The target is an AN1-type domain-containing protein from a Dehalococcoidia bacterium, and the sequence used here may be just one domain of it. The site spans an arginine-rich helix, several short strands and the loops around them, offering a mix of charged and nonpolar side chains.

Target sequence: MALGCEAARALVFRCGRPAVGICRYCGRPFCGAHAARSPNGDWVCHHRPCQVRAAIRETVLLVRMRANPQNQSGLCGAPGCAVHLPGGRCGLCGQEFCPAHLNARPMVVPAGAREDGARKARLYFCDDCVSLVDRYRLLTLPETV

The starting design is an 80-residue minibinder: MSILAIIPFPEPDERAGPLIIELKDNGRVRRSDSDYLNIPSEEAKELFERVSRELEEVYRKKGERAAVEFARKRGYFVIQ

Backbone model:
């Protein structure tokens, strides 16, 4: 049985065209007008949560691929950087970078696994990840009333 | 549907990364796996169980909008 595209059209109607793929993130079938293949070969539908999740995964994987050989050689993860580690870790991709290649952002984070509530923190992000954090407003800003 | 992300730990292994949690339209919470999140730490498991329980309760009592606002106030970012 062929799957039909589940993209929403006015109100409760669905597209219904033959699906070409299953969205990696929501798991629903979509036609080629309502989904596209990512550089990684995954189908990703047009819905904003799925698009943002795809962008996060693609950026993190790319940065880790570029930074890993540098880090294994004891160097900052930025392309072509010759500064020796240790440095700090990027809060999104987890790779290590020198202070010149880390960007601070204030945010509110969970207090801890076993604690209720939130706390203020400064997290650091490499150049590629900080652009993603800023573009999609991934920061949780301090509550101000 | 809403997605939460949890900040990576300071000393992550190669599979550590943000913990992504989905609040489904039916009010159930699931952990959103990815290649870099396939091996959860014990701390991440504990956080998931606590967050999922709290979100499901708020959703059940007050609906999705309230659950999203609850998550934002607790320091989780929400993708809608």
């Amino acid at each position: 049985m062929a799957l039909g595209c589940e993209a929403a059209r006015a109100l409760v109607f669905r597209c219904g065209r033959p699906a070409v793929g299953i969205c990696r993130y929501c798991g629903r079938p979509f036609c080629g007008a309502h989904a596209a293949r990512s550089p990684n070969g995954d189908w990703v539908c047009h819905h904003r949560p799925c698009q943002v999740r795809a962008a996060i995964r693609e950026t993190v994987l790319l940065v880790r691929m570029r930074a890993n050989p540098q880090n294994q050689s004891g160097l900052c993860g930025a392309p072509g950087c010759a500064v020796h580690l240790p440095g700090g870790r990027c809060g999104l991709c987890g790779q290590e970078f020198c202070p010149a290649h880390l960007n601070a952002r204030p945010m509110v984070v969970p207090a801890g696994a076993r604690e209720d509530g939130a706390r203020k923190a400064r997290l650091y992000f490499c150049d590629d990840c900080v652009s993603l954090v800023d573009r999609y407003r991934l920061l949780t800003l301090p509550e101000t009333v | 549907m809403s997605i939460l992300a949890i900040i990576p730990f300071p000393e992550p292994d190669e599979r550590a990364g943000p913990l992504i949690i989905e609040l489904k339209d039916n009010g159930r919470v699931r952990r959103s796996d990815s290649d870099y999140l396939n091996i959860p730490s014990e701390e991440a498991k504990e956080l998931f169980e606590r967050v999922s329980r709290e979100l499901e309760e708020v959703y059940r009592k007050k609906g999705e909008r309230a659950a999203v606002e609850f998550a934002r106030k607790r320091g989780y970012f929400v993708i809608q």

Nothing here is measured: the structures are predicted, and every effect on binding is a judgment drawn from how a model rates the interface. Each mutant is made from the working design, the best so far, and compared with it. Substitutions are always in the binder.

We begin with Leu47→Ile, in the binder's first helix, where leucine rests against the target's Ala113. The mutant ranks about the same, and Leu47 stays. Isoleucine makes the same contact, so this spot seems to accept either shape of nonpolar side chain.

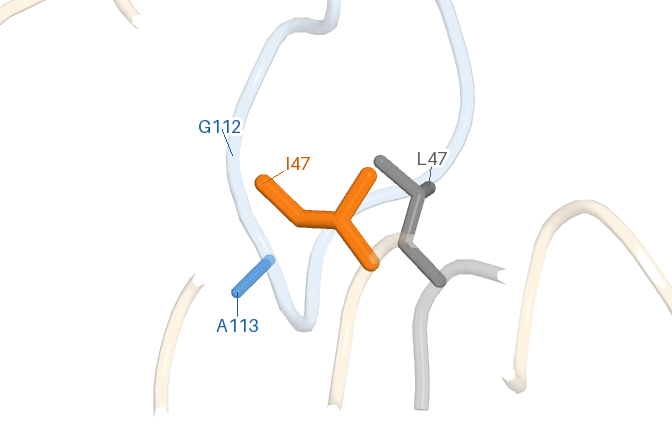
Leu47→Ile beside the target's Gly112 and Ala113, with the old side chain gray, the new one orange and target residues blue. Each close-up shows one of several predicted models, with close polar atoms joined by dashes; some don't hold up in repeat predictions, and the text doesn't count them.

Pro10→Leu changes a loop residue that has no consistent partner on the target. The ranking is essentially unchanged, and the proline is kept. Leucine does reach the target's Gly91 and Leu123, but that gain may be offset by giving up proline's stiffness.

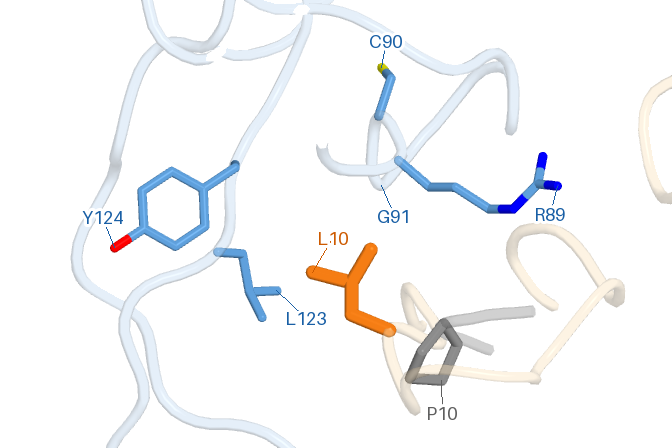
Pro10→Leu with the target's Arg89, Cys90, Gly91, Leu123 and Tyr124.

Gln80→Glu puts a negative side chain on the binder's last residue, which only grazes the target's Arg48 and Pro49. This mutant ranks level with the working design and is not adopted. The glutamate brushes Pro49 and forms no salt bridge, so the charge apparently has little to do.

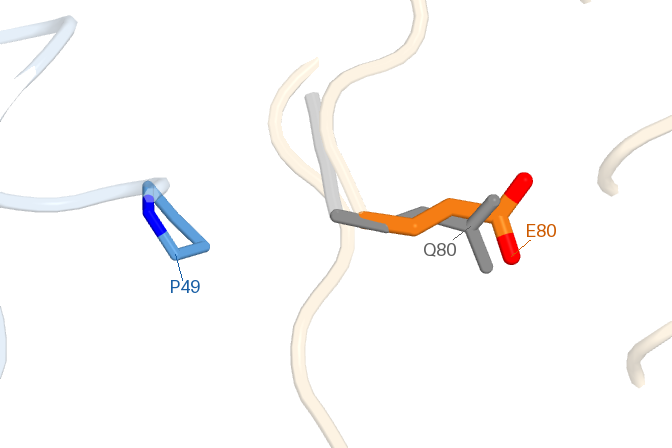
Gln80→Glu next to the target's Pro49.

Pro18→Glu/Glu46→Asn alters two contacts at once. Pro18, in the second strand, lies against the target's Leu92, and Glu46, in the first helix, forms a salt bridge with the target's Arg114. The pair ranks worse and is dropped. The model can no longer place the binder with confidence. A charge beside leucine and the removal of an ion pair are both plausible costs, and this mutant cannot separate them.

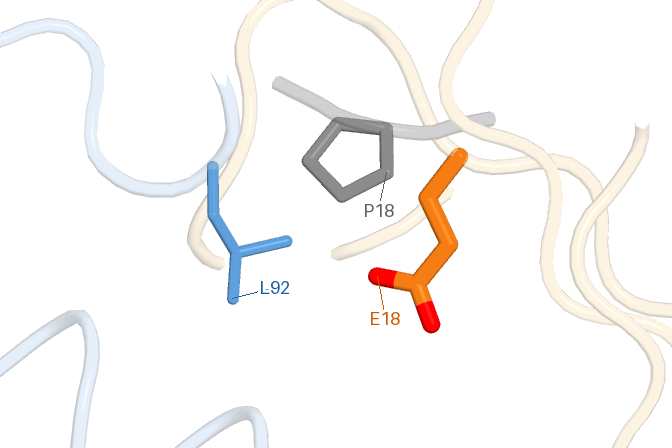
Pro18→Glu near the target's Leu92, with the mutant laid onto the earlier design's pose.

Glu54→Arg reverses a charge in the first helix, where the glutamate sits close to the target's Asp116. It ranks better and becomes the working design. Arg54 forms a salt bridge with Asp116, and turning repulsion into attraction is the likely explanation. Elsewhere, the binder's Met1 and Pro8 pick up the target's Cys50 and Leu139, respectively, while a hydrogen bond to the target's Arg53 is lost.

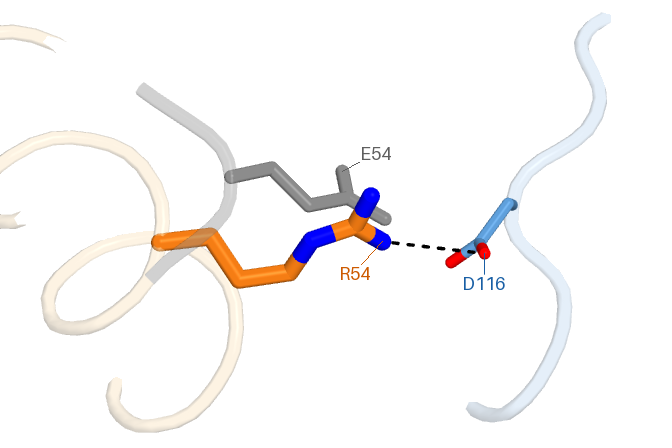
Glu54→Arg and the target's Asp116.

Ala16→Pro stiffens a binder loop at a residue with no regular contact with the target. The result ranks far lower, and Ala16 stays. No reliable docking emerges, so there are no contacts to explain the drop. Proline may restrict the loop in a way that this version of the binder cannot accommodate.

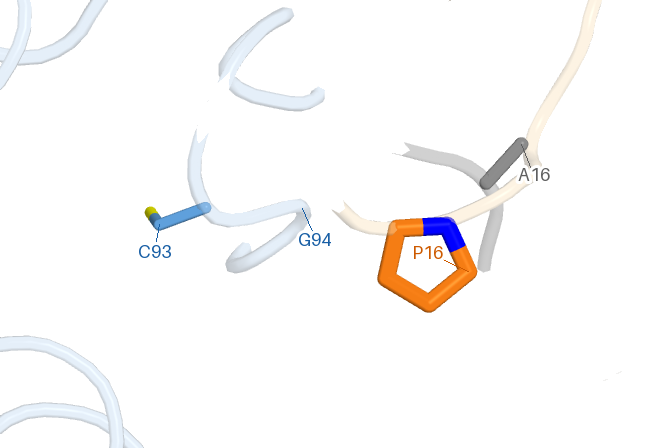
Ala16→Pro with the target's Cys93 and Gly94.

Ala16→Pro/Phe77→Ala combines that proline with a smaller side chain in the third strand, where Phe77 touches the target's Met107, Leu138, Leu139 and Thr140. Together they rank higher, and both are carried forward. Pro16 now meets the target's Arg89. Ala77 keeps Leu138 and Leu139, and its backbone hydrogen-bonds to Thr140, as does that of the binder's Gly75.

Since the proline alone fared badly, Phe77→Ala makes the difference in this setting, perhaps by letting the backbones approach each other. Whether it would help without the proline is untested.

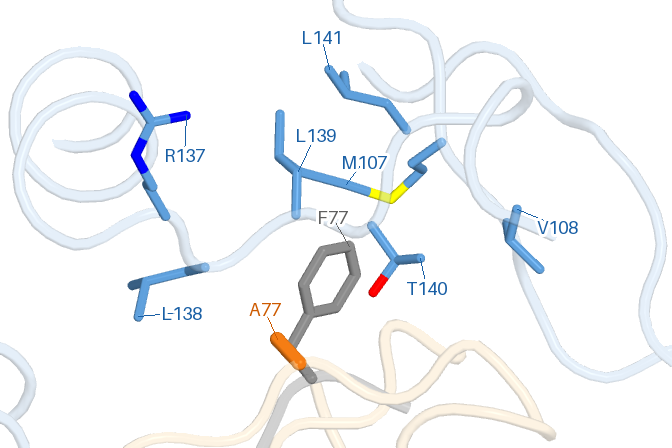
Phe77→Ala with the target's Met107, Val108 and the stretch from Arg137 to Leu141.

Arg74→His shortens a residue in the second helix that just skims the target's Ala118. It ranks much worse and is discarded. Histidine contacts the target's Gly117, while farther away the binder's Met1 leaves the target's Pro49 and Cys50, and its Ile20 leaves Arg53. The local contacts do not account for so large a fall.

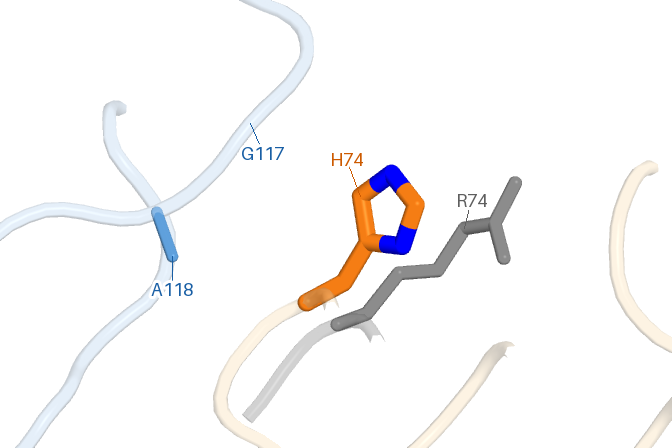
Arg74→His near the target's Gly117 and Ala118.

Glu43→Asp/Arg54→Met makes two changes in the first helix, where Glu43 leans on the target's Ala113 and Arg54 pairs with its Asp116. The mutant ranks lower, so neither is kept. Asp43 holds on to Ala113 and adds a salt bridge to the target's Arg114, but Met54 hardly reaches Asp116. Losing that ion pair is a reasonable suspect, given the earlier gain from Arg54, though the two substitutions are not tested apart.

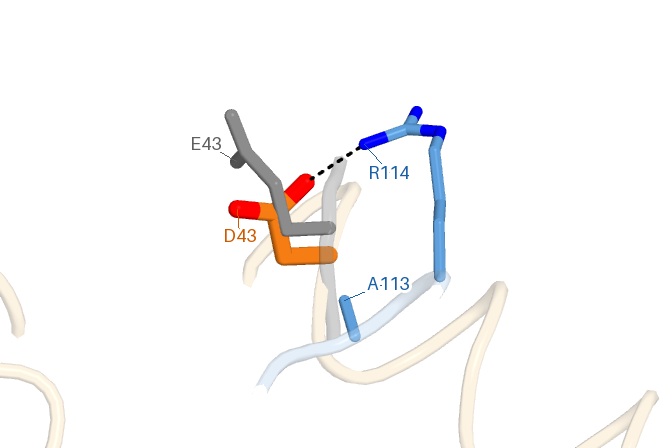
Glu43→Asp beside the target's Ala113 and Arg114.

Pro8→Leu/Ala77→Met enlarges residues in the first and third strands. Pro8 touches the target's Val109, and Ala77 sits by Leu138 and Leu139 with its backbone bonded to Thr140. This combination ranks far worse and is set aside. The binder shifts position, Leu8 finds no lasting partner, and Met77 touches the same target residues as alanine but without the hydrogen bond. Bulk at 77 may push the backbones apart, although the leucine could also be responsible.

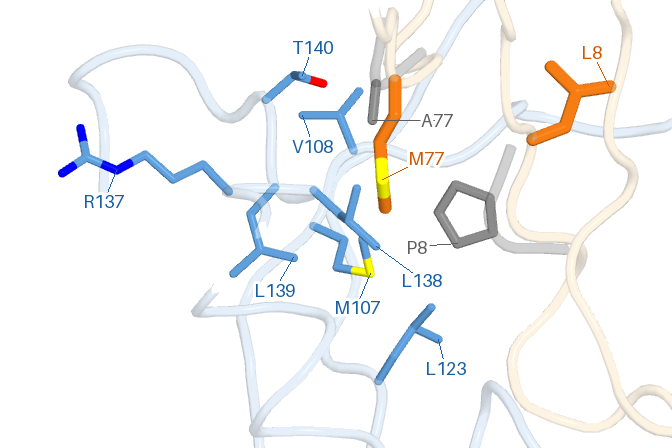
Ala77→Met and Pro8→Leu among the target's Met107, Val108, Leu123 and Arg137 to Thr140.

In Ile6→Leu/Phe9→Tyr, the first-strand isoleucine lies against the target's Leu138 and the loop phenylalanine against its Pro110. Both substitutions are chemically modest. The mutant ranks far lower, leaving the working design as it is. Leu6 still reaches Leu138, but Tyr9 loses Pro110, and the binder's Asp35 loses its salt bridge to the target's Arg57. The added hydroxyl may suit a nonpolar contact poorly, or leucine may support the strand less well than β-branched isoleucine.

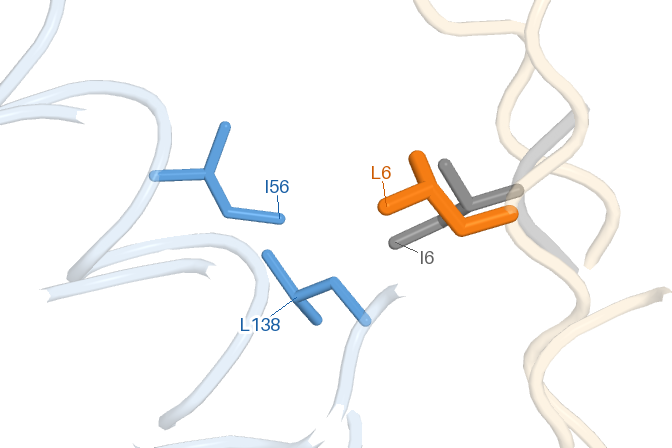
Ile6→Leu with the target's Ile56 and Leu138.

Ile6→Leu/Ala77→Glu changes two residues that both contact the target's Leu138, with Ala77 also meeting Leu139 and Thr140. It ranks much worse and is not retained. The predicted placement is too uncertain to read contacts from. A carboxylate among leucines should be costly, but both mutants containing Leu6 fall sharply, so the glutamate cannot take the blame alone.

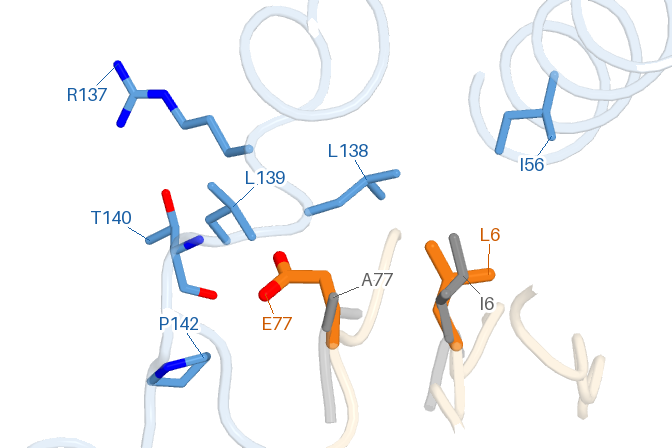
Ala77→Glu and Ile6→Leu with the target's Ile56, Arg137 to Thr140, and Pro142.

Pro8→Ser/Ile20→Trp puts a small polar residue where proline touches the target's Val109, and a large ring where the second strand's isoleucine touches its Arg53. The pair ranks far below the working design and is dropped. Ser8 contacts the target's Leu123, and Trp20 reaches Ile56 as well as Arg53. However, the binder's Met1, Leu4 and Leu37 lose the target's Cys50, Val52 and Val60, respectively. The ring may disturb the fit along this helix, or serine may offer too little nonpolar surface.

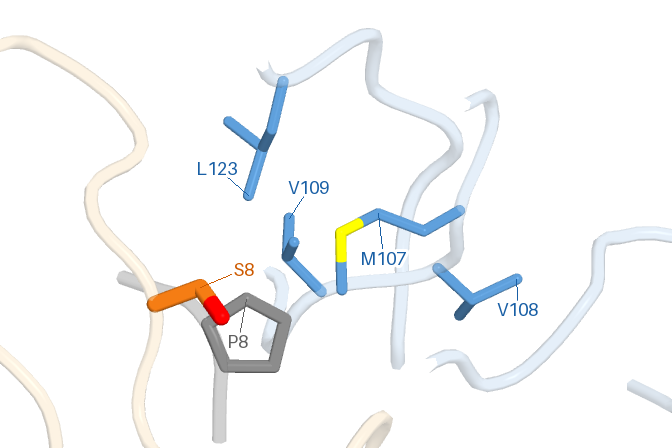
Pro8→Ser with the target's Met107, Val108, Val109 and Leu123.

Pro8→Trp replaces the same proline, beside the target's Val109, with the largest side chain available. This mutant ranks higher and takes over as the working design. Trp8 nestles among the target's Leu92, Met107, Leu123, Phe125, Val133 and Leu139, and hydrogen-bonds to the backbone of Leu138. Tryptophan appears well matched to this hydrophobic pocket, with a broad ring to fill it and an NH to donate to a carbonyl. The gain comes even though the binder's Glu43, Leu47 and Gly75 each give up a contact.

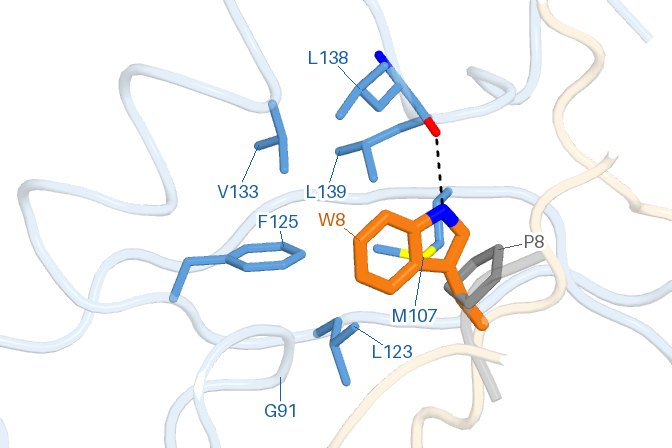
Pro8→Trp amid the target's Gly91, Met107, Leu123, Phe125, Val133, Leu138 and Leu139.

Trp8→Leu swaps the ring in that pocket, along with its bond to the target's Leu138, for a smaller aliphatic group. The ranking drops sharply, and Trp8 stays. Leucine retains only the target's Leu123 and Phe125 and cannot make the hydrogen bond. Being hydrophobic is evidently not enough here: size, the donor or both seem to matter.

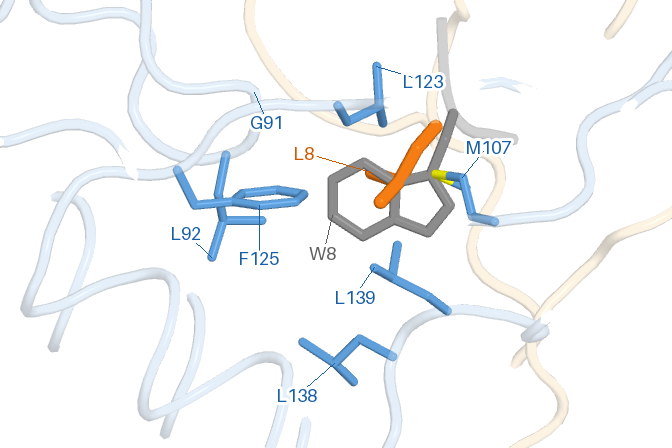
Trp8→Leu with the target's Gly91, Leu92, Met107, Leu123, Phe125, Leu138 and Leu139.

Glu14→Gly/Tyr59→Phe changes a loop residue and a first-helix residue, neither of which is in regular contact with the target. The mutant ranks better, and both substitutions join the working design. Gly14 only brushes the target's Arg89, and Phe59 remains out of contact. The binder's Phe9 gains the target's Pro110 and Ala113, and its Pro16 gains Gly91, while some other contacts fade. The benefit is probably indirect, perhaps through a more pliable loop, and cannot be assigned to either substitution.

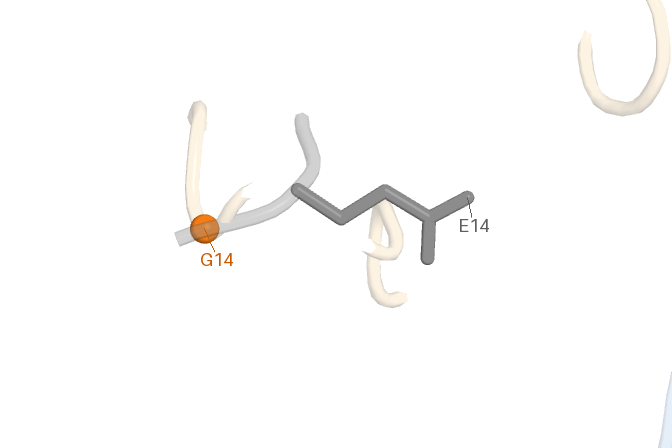
Glu14→Gly, with no target residue close enough to be drawn.

Trp8→Phe/Pro10→Leu tries a smaller aromatic in the pocket around the target's Met107 and Phe125, and replaces a proline that now touches its Val109. It ranks worse and is not kept. Phe8 contacts Met107, Leu123, Phe125 and Leu138 but misses Leu92, Val133 and the hydrogen bond, while Leu10 meets Leu123. Pro10→Leu was neutral in the starting design, which points toward the loss of tryptophan, though the surroundings have changed since then.

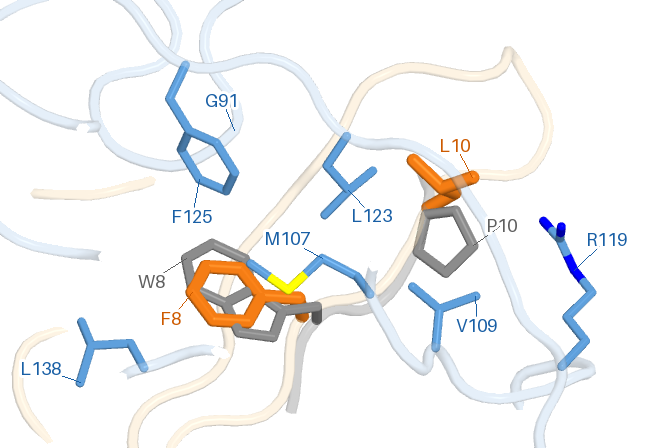
Trp8→Phe and Pro10→Leu with the target's Gly91, Met107, Val109, Arg119, Leu123, Phe125 and Leu138.

Pro18→Phe places an aromatic ring where proline rests on the target's Leu92. This one ranks lower, so the proline remains. Phenylalanine touches Leu92 without finding another partner, and the binder's Met1 slips off the target's Tyr25, Pro49 and Cys50. Both replacements tried at 18 occur in lower-ranked mutants, suggesting that proline's compact shape or backbone constraint is useful.

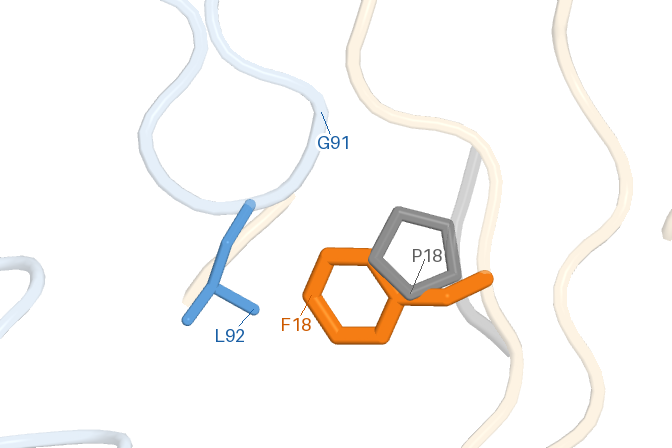
Pro18→Phe beside the target's Gly91 and Leu92.

Lys73→Met removes a positive charge from the second helix, at a residue with no stable contact with the target. The mutant ranks worse, and Lys73 is retained. Methionine makes no contact either. The binder's Met1 moves from the target's Tyr25, Pro49 and Cys50 to His47, and its Arg30 comes near the like-charged Arg53, but nothing at position 73 explains the result.

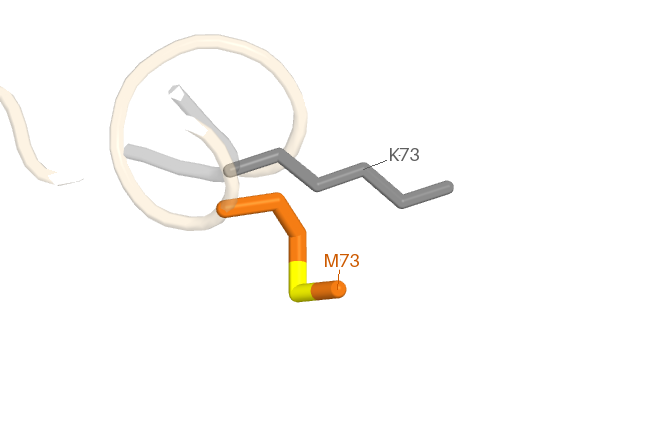
Lys73→Met, with no target residue near enough to be shown.

The best design overall is therefore the one carrying Pro8→Trp/Glu14→Gly/Ala16→Pro/Glu54→Arg/Tyr59→Phe/Phe77→Ala. It ranks far better than the start, and its predicted interface is a confident one.

Final sequence: MSILAIIWFPEPDGRPGPLIIELKDNGRVRRSDSDYLNIPSEEAKELFERVSRRLEEVFRKKGERAAVEFARKRGYAVIQ

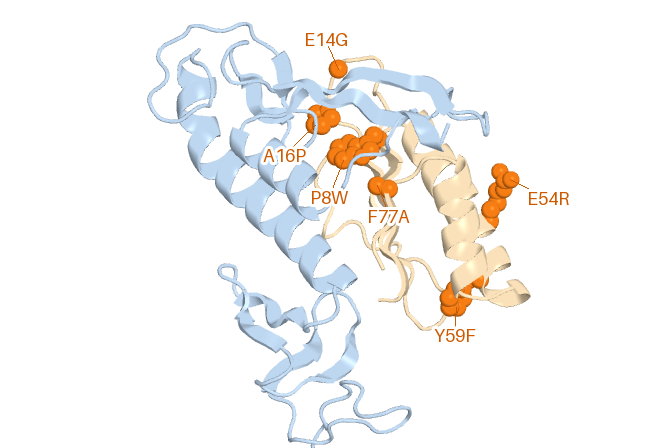
The whole final complex, with the target pale blue, the binder pale orange and side chains that differ from the start as orange spheres.

The predictions favor a binder that fills the target's pocket of Leu92, Met107, Leu123, Phe125 and Val133 with tryptophan at position 8, hydrogen-bonded to the backbone of Leu138. Nonpolar binder residues extend this contact: Ile6 and Ile79 on the target's Leu138, Ile7, Phe9 and Leu47 on its Pro110, Leu4 on its Pro49 and Val52, and Pro16 and Pro18 on its Leu92. Position 77 seems best kept small, with the caveat that alanine was only tested alongside Pro16.

They also favor matching charge patch by patch. The target's Asp116 suits arginine at binder position 54, joined by Arg50. The target's Arg24, Arg28, Arg53 and Arg57 pair with the binder's Asp35, Asp25 and Glu22, although these acids were never varied.

The clearest things to avoid are an acid facing Asp116 and a smaller residue in place of Trp8. Bulk or charge at 77 and changes to Ile6 or Phe9 look unfavorable too, on the weaker evidence of paired substitutions. The predictions also favor leaving the binder's Pro18, Lys73 and Arg74 alone, even though the last two have little direct contact with the target.